# Design review: an antibody Fv against a Bacillales cytoplasmic protein

The binder covers a mostly helical surface of its target, a cytoplasmic protein from Bacillales. Methionine, aromatic and aliphatic side chains lie there beside glutamines and a serine, with charged residues in the helices and adjoining loops.

Target sequence: MIKKQAILLNQCVAQVKGNVVSDMDGEKVMLSIKNGKYYNLGKMGGVIWELIEKPISVTELVTTLISEYEVEQLQCEGQVLSFLEMLLEEELVEVK

Starting Fv: VH: EVQLVESGAEVKKPGSSVKVSCKASGGTFKDYTFSWVRQAPGQGLEWMGRIFPFLGFARYAQKFQGRVTITADESTSTAYMELSSLRSEDTAVYYCARETIIKYDPIIEYWGQGTTVTVSS VL: QSALTQPASVSGSLGQSVTISCTGTSSDIGDDNVVSWYQQHPGKAPNLMIYDTNRPSGVSNRFSGSKSGNTASLTISGLQAEDEADYYCSSEISVGIYVFGGGTKLTVL

Modelled complex:
């Protein structure tokens, strides 16, 4: 299998429940009890984490980020998808 | 014109750390991703990791996980790579590189001129 | 450490064509992977020559890229002396993980 992108722009993503999240100096740090791991989501990763508390399409997520931050749409889409696929690989998010 | 200007050559002792900078121009810094690639003398290219400056997160090759930290400062349009616990085999030229997204894959489009790091006792 | 296999060296005479191969698994090189090719002269930074099957602006049309099965190929026609260099392929082999092939030294005879 060679498919690198498991998430499409029109799909919805949401947090997997049961993780403990703290703010540390403006960045979010997450403990996954299931995985026994800490993850530093960073500042914008933390913003994205908050936005996916309830199911949201990737398109809506990107639209929200572009409305608040100065970033080019195609690159924002690529970076957000890469971030979400990392979280999906770690079982921290789910696709609806 | 795209330019990636790396910091100057470094000579380091085993066990120490090095931090290389890469100042980017020619576009909006947070629209791109940046990789660090090294090349030991007489060896091939070795990808170390990448930073997504807009998101503020990085991914690392497994070999370097735990020793490398890649960061970015949007206000100065500068990416950084810090490699700790240096060994003689870390002697190499360290390149920063700017990436663009093609078919959702990052590809390296532009390279810095490289920073020579020499680790010797 | 390379997941992408290249021949260590290839050679060709002035004016001829050569092909450099880059082979991986189906997950490393497949229909959805973008395989890129880089040229590196001694003492210089690498330079992007091919991404997928496209040439960046300023790269000679003597360079072409193709992909069949799990093998990508760089073909250089009309060999010139300045084509003598090291050539690397690359691909994103899993989400967020990028790799280079081991490199191929091209000698122009």
């Amino acid at each position: 299998m060679i498919k690198k992108q498991a998430i499409l722009l029109n799909q919805c993503v949401a947090q997997v429940k049961g993780n403990v999240v703290s703010d540390m100096d403006g960045e979010k740090v997450m403990l996954s009890i299931k995985n026994g791991k800490y993850y530093n989501l960073g500042k914008m990763g933390g913003v994205i984490w908050e936005l996916i508390e309830k199911p949201i399409s990737v398109t809506e997520l990107v639209t929200t980020l572009i409305s608040e931050y100065e970033v080019e749409q195609l690159q924002c889409e690529g970076q957000v998808l890469s971030f979400l696929e990392m979280l999906l690989e770690e079982e921290l998010v789910e696709v609806k | 014109e795209v330019q990636l200007v790396e910091s100057g050559a470094e000579v380091k002792k085993p066990g120490s750390s090095v931090k290389v900078s890469c100042k980017a121009s020619g576009g909006t810094f947070k629209d791109y991703t940046f990789s660090w690639v090294r090349q030991a003398p007489g060896q091939g290219l070795e990808w170390m990791g990448r930073i997504f400056p807009f998101l503020g997160f990085a991914r690392y090759a497994q070999k370097f996980q735990g020793r490398v930290t890649i960061t970015a400062d949007e206000s100065t349009s500068t990416a950084y790579m810090e490699l700790s616990s240096l060994r003689s085999e870390d002697t190499a030229v360290y390149y920063c590189a700017r990436e663009t997204i093609i078919k959702y894959d990052p590809i390296i489009e532009y390279w810095g001129q490289g920073t020579t790091v020499t680790v010797s006792s | 450490q390379s997941a992408l296999t290249q021949p260590a060296s290839v050679s060709g005479s002035l004016g001829q064509s050569v092909t450099i191969s880059c082979t991986g698994t189906s997950s490393d090189i497949g229909d959805d992977n973008v395989v890129s090719w880089y040229q590196q002269h001694p003492g210089k930074a690498p330079n992007l020559m091919i991404y997928d099957t496209n040439r960046p602006s300023g790269v000679s049309n003597r360079f072409s890229g193709s992909k069949s099965g799990n093998t990508a190929s760089l073909t250089i026609s009309g060999l010139q002396a300045e084509d003598e260099a090291d050539y690397y392929c690359s691909s994103e082999i899993s989400v967020g993980i990028y790799v280079f092939g081991g490199g191929t030294k091209l000698t122009v005879l």

Every structure and outcome described here is computed rather than measured. Binder residues carry H: for the heavy chain or L: for the light chain, and target residues have no prefix. Numbering is sequential along each chain and follows no antibody scheme. Each trial mutates the incumbent, the best design so far.

## Trial 1: H:Tyr104Leu

The H:Tyr104Leu variant keeps its predicted affinity, and the starting design remains the incumbent. In CDR-H3, the tyrosine rests against Gln5 and Leu81, whereas leucine reaches only Leu81. The ring and its contact with Gln5 therefore seem dispensable.

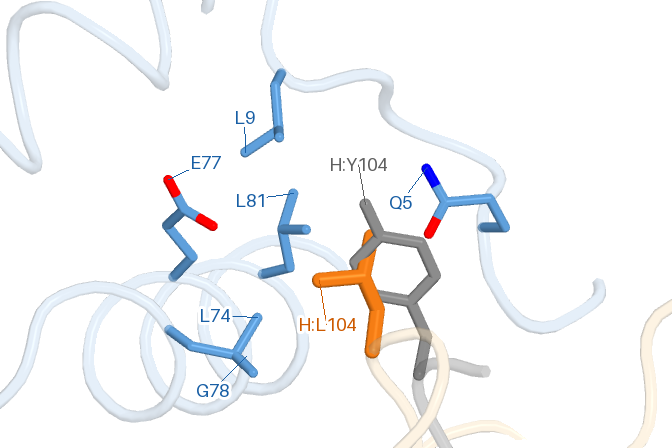
H:Tyr104Leu, with the old side chain in gray, the new one in orange and target residues, including Gln5 and Leu81, in blue. Here and below, any dashes link polar atoms that lie close in one sampled model; the description keeps to bonds found in a majority of the models.

## Trial 2: H:Lys30Leu

The computed affinity conferred by H:Lys30Leu exceeds that of the incumbent, so the mutation is carried forward. This CDR-H1 lysine lies against Glu70 and Val71 and hydrogen-bonds to the Glu70 backbone. Leucine gives all of that up, retaining only the bond from its own backbone to Gln79. The contacts do not explain the gain, though stripping water from a charged lysine may cost more than its interactions repay.

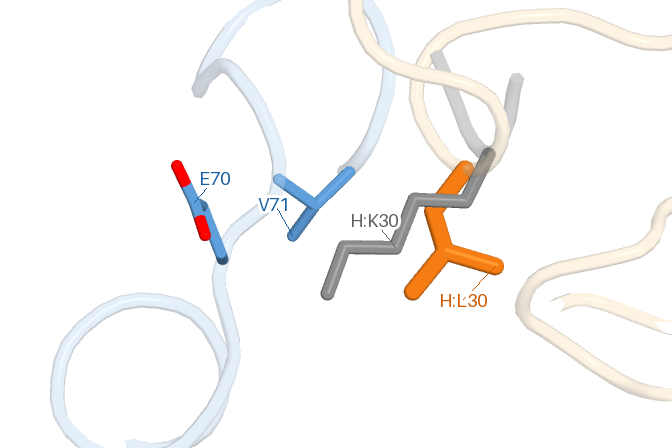
H:Lys30Leu beside target residues Glu70 and Val71.

## Trial 3: H:Thr100Val

Modelled affinity following H:Thr100Val is maintained, and the incumbent stands. Valine replaces the hydroxyl of this CDR-H3 threonine with a methyl group, reducing a hydrogen bond with Gln75 to a glancing contact. Next door, H:Ile101 shifts its packing from Gln75 to Gln79. The hydrogen bond appears to bring little net benefit.

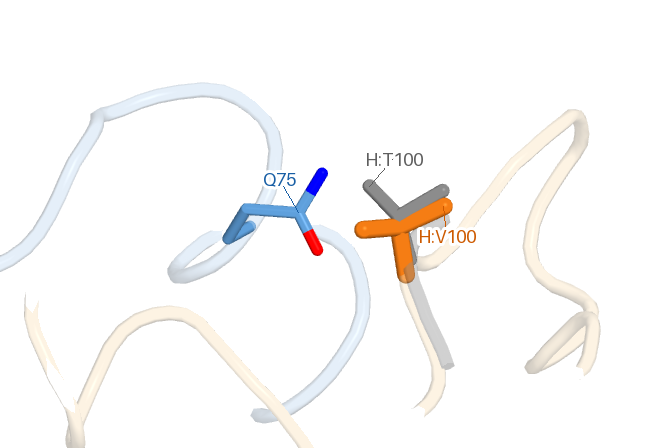
H:Thr100Val beside target residue Gln75.

## Trial 4: H:Phe54Leu

According to the prediction, the H:Phe54Leu variant binds about as well as the incumbent, which stays. The CDR-H2 phenylalanine sits in a hydrophobic patch formed by Met44, Leu65, Tyr69, Val71 and Cys76. The smaller leucine loses Met44 and Leu65 but adds Gln79, while H:Thr28 meets Glu70 and H:Leu30 meets Val71. These additions may offset the shorter reach.

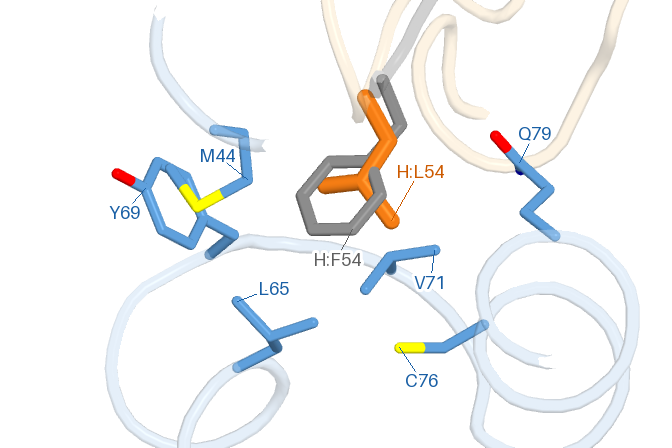
H:Phe54Leu among target residues Met44, Leu65, Tyr69, Val71, Cys76 and Gln79.

## Trial 5: H:Ile101Tyr

Introducing H:Ile101Tyr is expected to raise binding, and this variant becomes the incumbent. The CDR-H3 isoleucine touches Gln75 and Gly78, with a hydrogen bond from its backbone to Gln75. Tyrosine preserves that bond, lies across Gly78 and Gln79, and adds a hydrogen bond to Ser82.

Glycine leaves room on a helix surface, so the ring probably fills that space while delivering its hydroxyl to the serine. The gain comes even though H:Phe52 loses Ser82 and both L:Glu92 and L:Val95 lose contacts with Lys4.

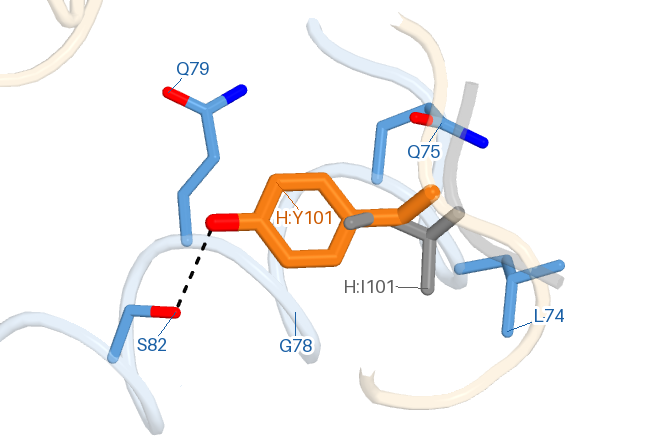
H:Ile101Tyr along target residues Gln75, Gly78, Gln79 and Ser82.

## Trial 6: H:Phe57Tyr

The H:Phe57Tyr variant keeps its computed affinity and is not adopted. In the incumbent, this CDR-H2 ring leans on Met86, and tyrosine touches Phe83 as well. The added hydroxyl makes no hydrogen bond to the target, which may be why the two rings fare alike.

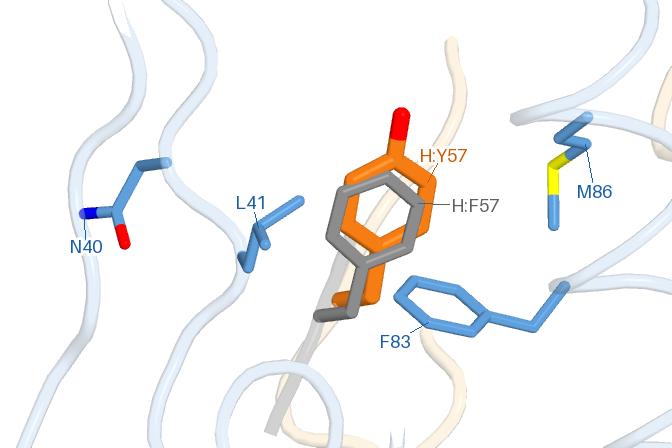
H:Phe57Tyr near target residues Phe83 and Met86.

## Trial 7: H:Tyr101Leu

The predicted affinity conferred by H:Tyr101Leu trails that of the incumbent, so tyrosine stays. Leucine still covers Gly78 but loses the Gln79 contact and the hydrogen bonds to Gln75 and Ser82. New contacts from H:Tyr104 to Glu77 and Gly78 do not make up the difference. Both aliphatic residues rank below tyrosine here, suggesting that its reach and polar tip matter.

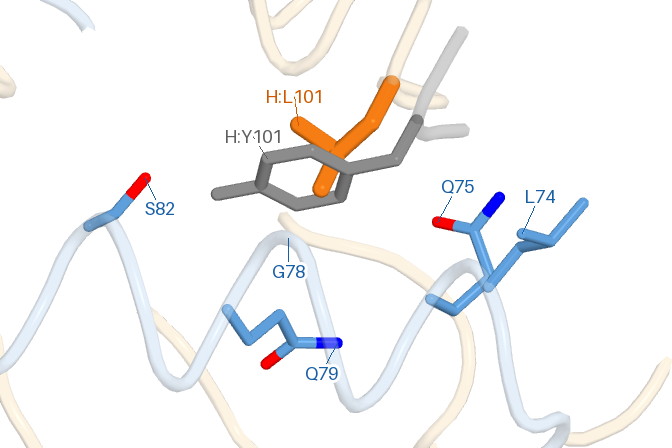
H:Tyr101Leu along target residues Gln75, Gly78, Gln79 and Ser82.

## Trial 8: L:Ser94Ala

Modelled affinity following L:Ser94Ala holds level, leaving the incumbent in place. This CDR-L3 serine has no lasting partner on the target, while alanine touches Met1. Meanwhile H:Tyr104 trades its Gln5 contact for a backbone hydrogen bond to Lys4. These exchanges near the target's N terminus seem to count for little.

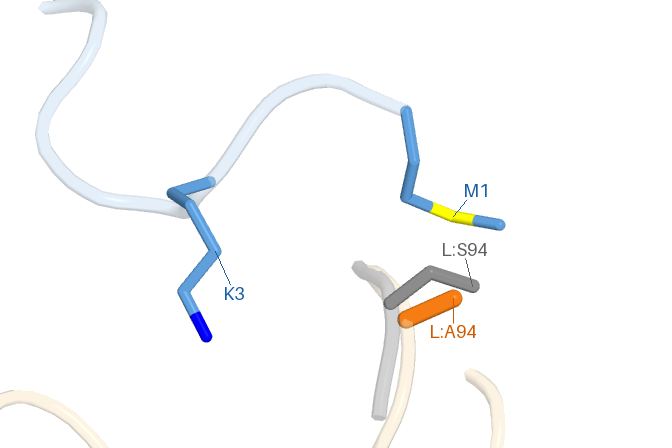
L:Ser94Ala near target residues Met1 and Lys3.

## Trial 9: H:Asp31Trp

According to the prediction, the H:Asp31Trp variant binds far worse than the incumbent, and it is dropped. The CDR-H1 aspartate hydrogen-bonds to the Glu72 backbone and nestles against Glu72 and Gln75. The variant cannot be placed reliably on the target, so its contacts are unknown. Plausibly, tryptophan removes a useful hydrogen-bond acceptor and is also too bulky for the site.

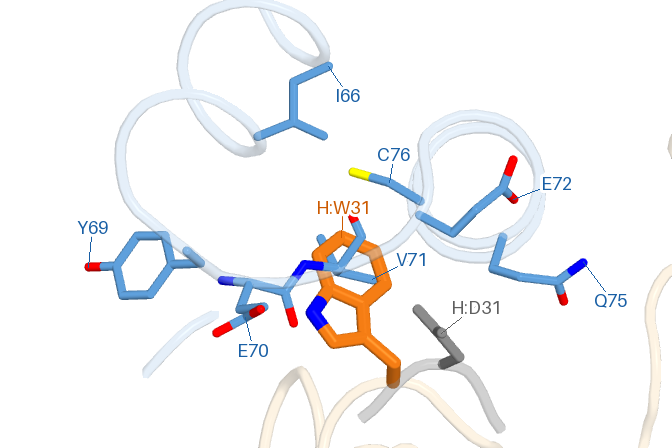
H:Asp31Trp laid onto the incumbent's pose, with target residues including Val71, Glu72 and Gln75.

## Trial 10: H:Phe52Met

Introducing H:Phe52Met is expected to leave binding intact, and the incumbent is unchanged. The CDR-H2 phenylalanine spans Gln79 and Met86, but methionine meets only Gln79, which H:Thr33 no longer touches. Compensation may come from elsewhere: the H:Asp31 backbone bonds to Gln79, H:Leu55 reaches Met44, and H:Tyr104 hydrogen-bonds to Glu77.

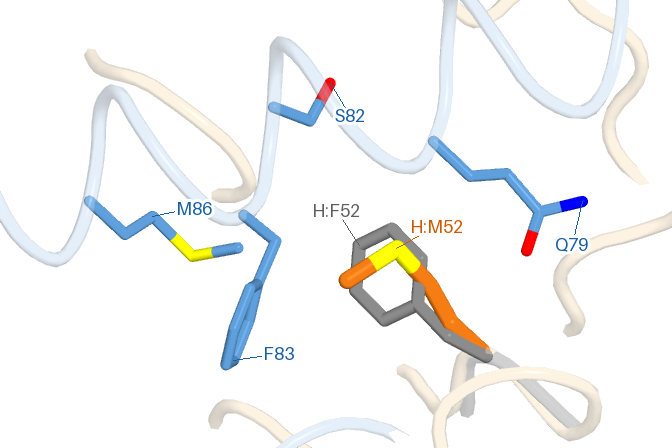
H:Phe52Met facing target residues Gln79, Ser82, Phe83 and Met86.

## Trial 11: H:Leu55Met

The H:Leu55Met variant retains its predicted affinity without displacing the incumbent. Leucine at this CDR-H2 position contacts Gln79 and Phe83, and the longer methionine extends to Met44, Ile48 and Val80 too. Elsewhere, H:Phe52 regains Ser82 and L:Ser94 meets Met1, while L:Val95 loses Met86. The cost of ordering a flexible side chain may cancel the extra packing.

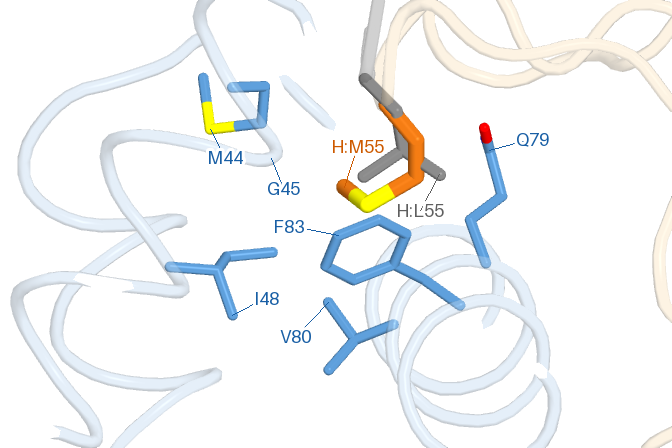
H:Leu55Met among target residues Met44, Ile48, Gln79, Val80 and Phe83.

## Trial 12: H:Gly56Tyr

The computed affinity conferred by H:Gly56Tyr falls below that of the incumbent, so glycine stays. Neither residue engages the target consistently. Nearby H:Phe54 loses Cys76, although H:Phe52, L:Glu92 and L:Ser94 gain contacts. These shifts offer no clear explanation, but CDR-H2 may rely on a backbone shape that glycine adopts more easily.

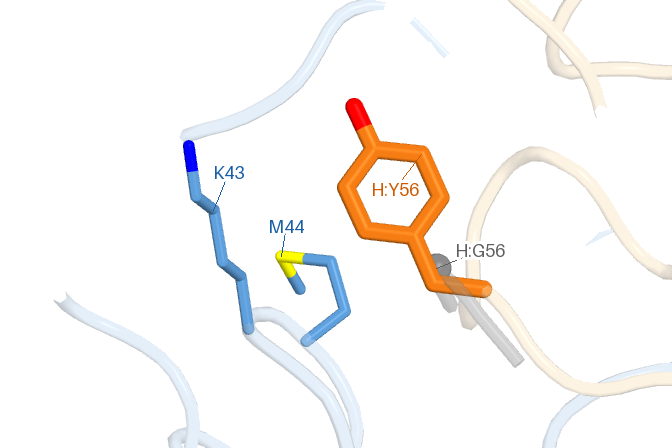
H:Gly56Tyr near target residues Lys43 and Met44.

## Trial 13: H:Thr100Val

Predicted affinity following H:Thr100Val increases over the incumbent, and the mutation is carried forward. As in trial 3, threonine's hydrogen bond to Gln75 gives way to a valine that only grazes it. The two backgrounds differ solely in the neighbouring residue, now H:Tyr101. Valine may help seat that ring, though the contacts reveal no mechanism.

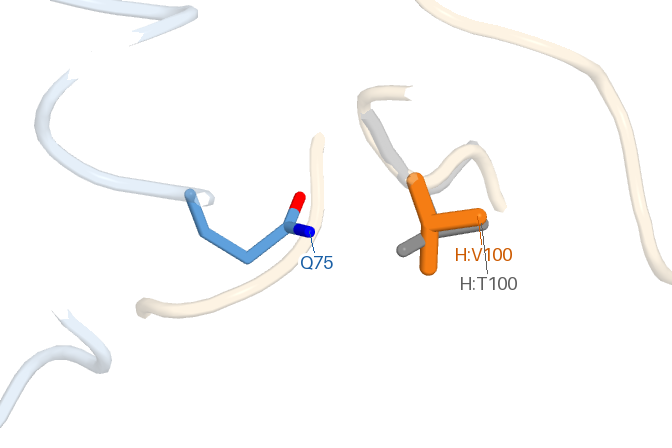
H:Thr100Val next to target residue Gln75.

## Trial 14: H:Tyr104Thr

The H:Tyr104Thr variant is predicted to bind much like the incumbent, which is retained. Tyrosine lies against Gln5 and Leu81, while the short threonine merely brushes these two and Ser82. Shedding most of this packing at no evident cost suggests that it contributes little.

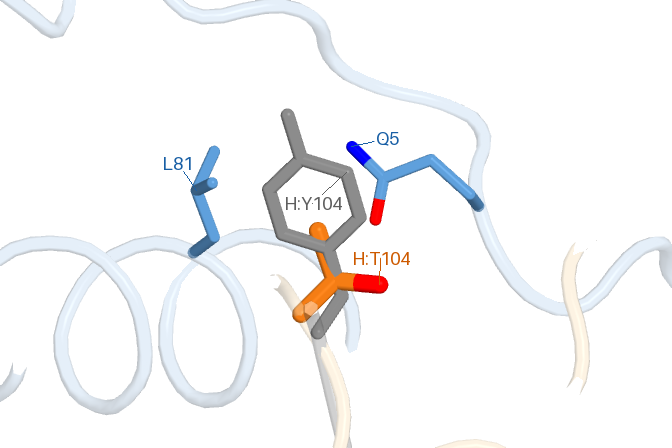
H:Tyr104Thr beside target residues Gln5 and Leu81.

## Trial 15: H:Tyr104His

Introducing H:Tyr104His leaves modelled binding intact, and tyrosine remains. Histidine keeps Leu81, gives up Gln5, touches Leu9 and Glu77, and hydrogen-bonds to the latter. At the same time, Lys4 loses its salt bridge with H:Asp105 and its packing against L:Glu92. The gains and losses may balance, or may all be minor.

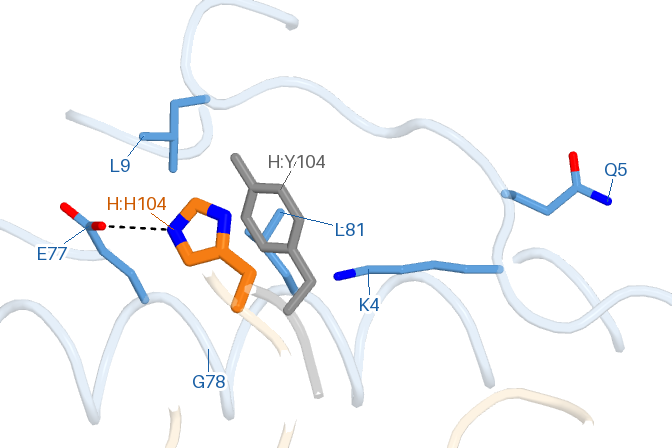
H:Tyr104His among target residues Lys4, Gln5, Leu9, Glu77 and Leu81.

## H:Lys30Leu/H:Thr100Val/H:Ile101Tyr

The best design overall combines these three mutations. It is predicted to bind far better than the starting Fv, and its interface is modelled with confidence.

Final Fv: VH: EVQLVESGAEVKKPGSSVKVSCKASGGTFLDYTFSWVRQAPGQGLEWMGRIFPFLGFARYAQKFQGRVTITADESTSTAYMELSSLRSEDTAVYYCAREVYIKYDPIIEYWGQGTTVTVSS VL: QSALTQPASVSGSLGQSVTISCTGTSSDIGDDNVVSWYQQHPGKAPNLMIYDTNRPSGVSNRFSGSKSGNTASLTISGLQAEDEADYYCSSEISVGIYVFGGGTKLTVL

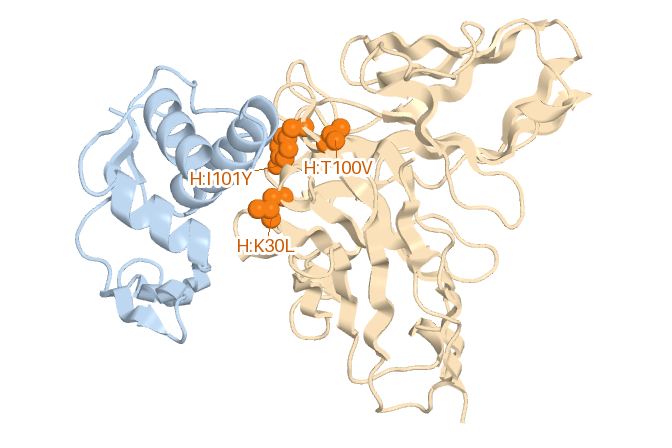
The whole complex, with the target in pale blue, the binder in pale orange and the H:Lys30Leu/H:Thr100Val/H:Ile101Tyr side chains as orange spheres.

## What this target wants from a binder

The predictions favor a heavy chain that covers the helical face from Gln75 to Glu89. Tyrosine is preferred at H:101, where it lies over Gly78 and bonds to Ser82, and valine at H:100 helps once that tyrosine is present. In CDR-H1, they favor leucine over lysine at H:30 and the small, hydrogen-bonding aspartate at H:31.

CDR-H2 supplies hydrophobic contacts through H:52, H:54, H:55 and H:57, each of which accepts the one conservative replacement tried. H:Arg59 and H:Asp105 form salt bridges with Glu89 and Lys4 respectively, and L:Glu92 and L:Val95 also engage Lys4, but none of these four is tested directly. H:104 tolerates aromatic, aliphatic and small polar side chains.

The predictions argue against tryptophan at H:31 above all, and also against tyrosine in place of H:Gly56 and a branched aliphatic residue at H:101. Extra contacts alone are a poor guide to better predicted binding on this surface.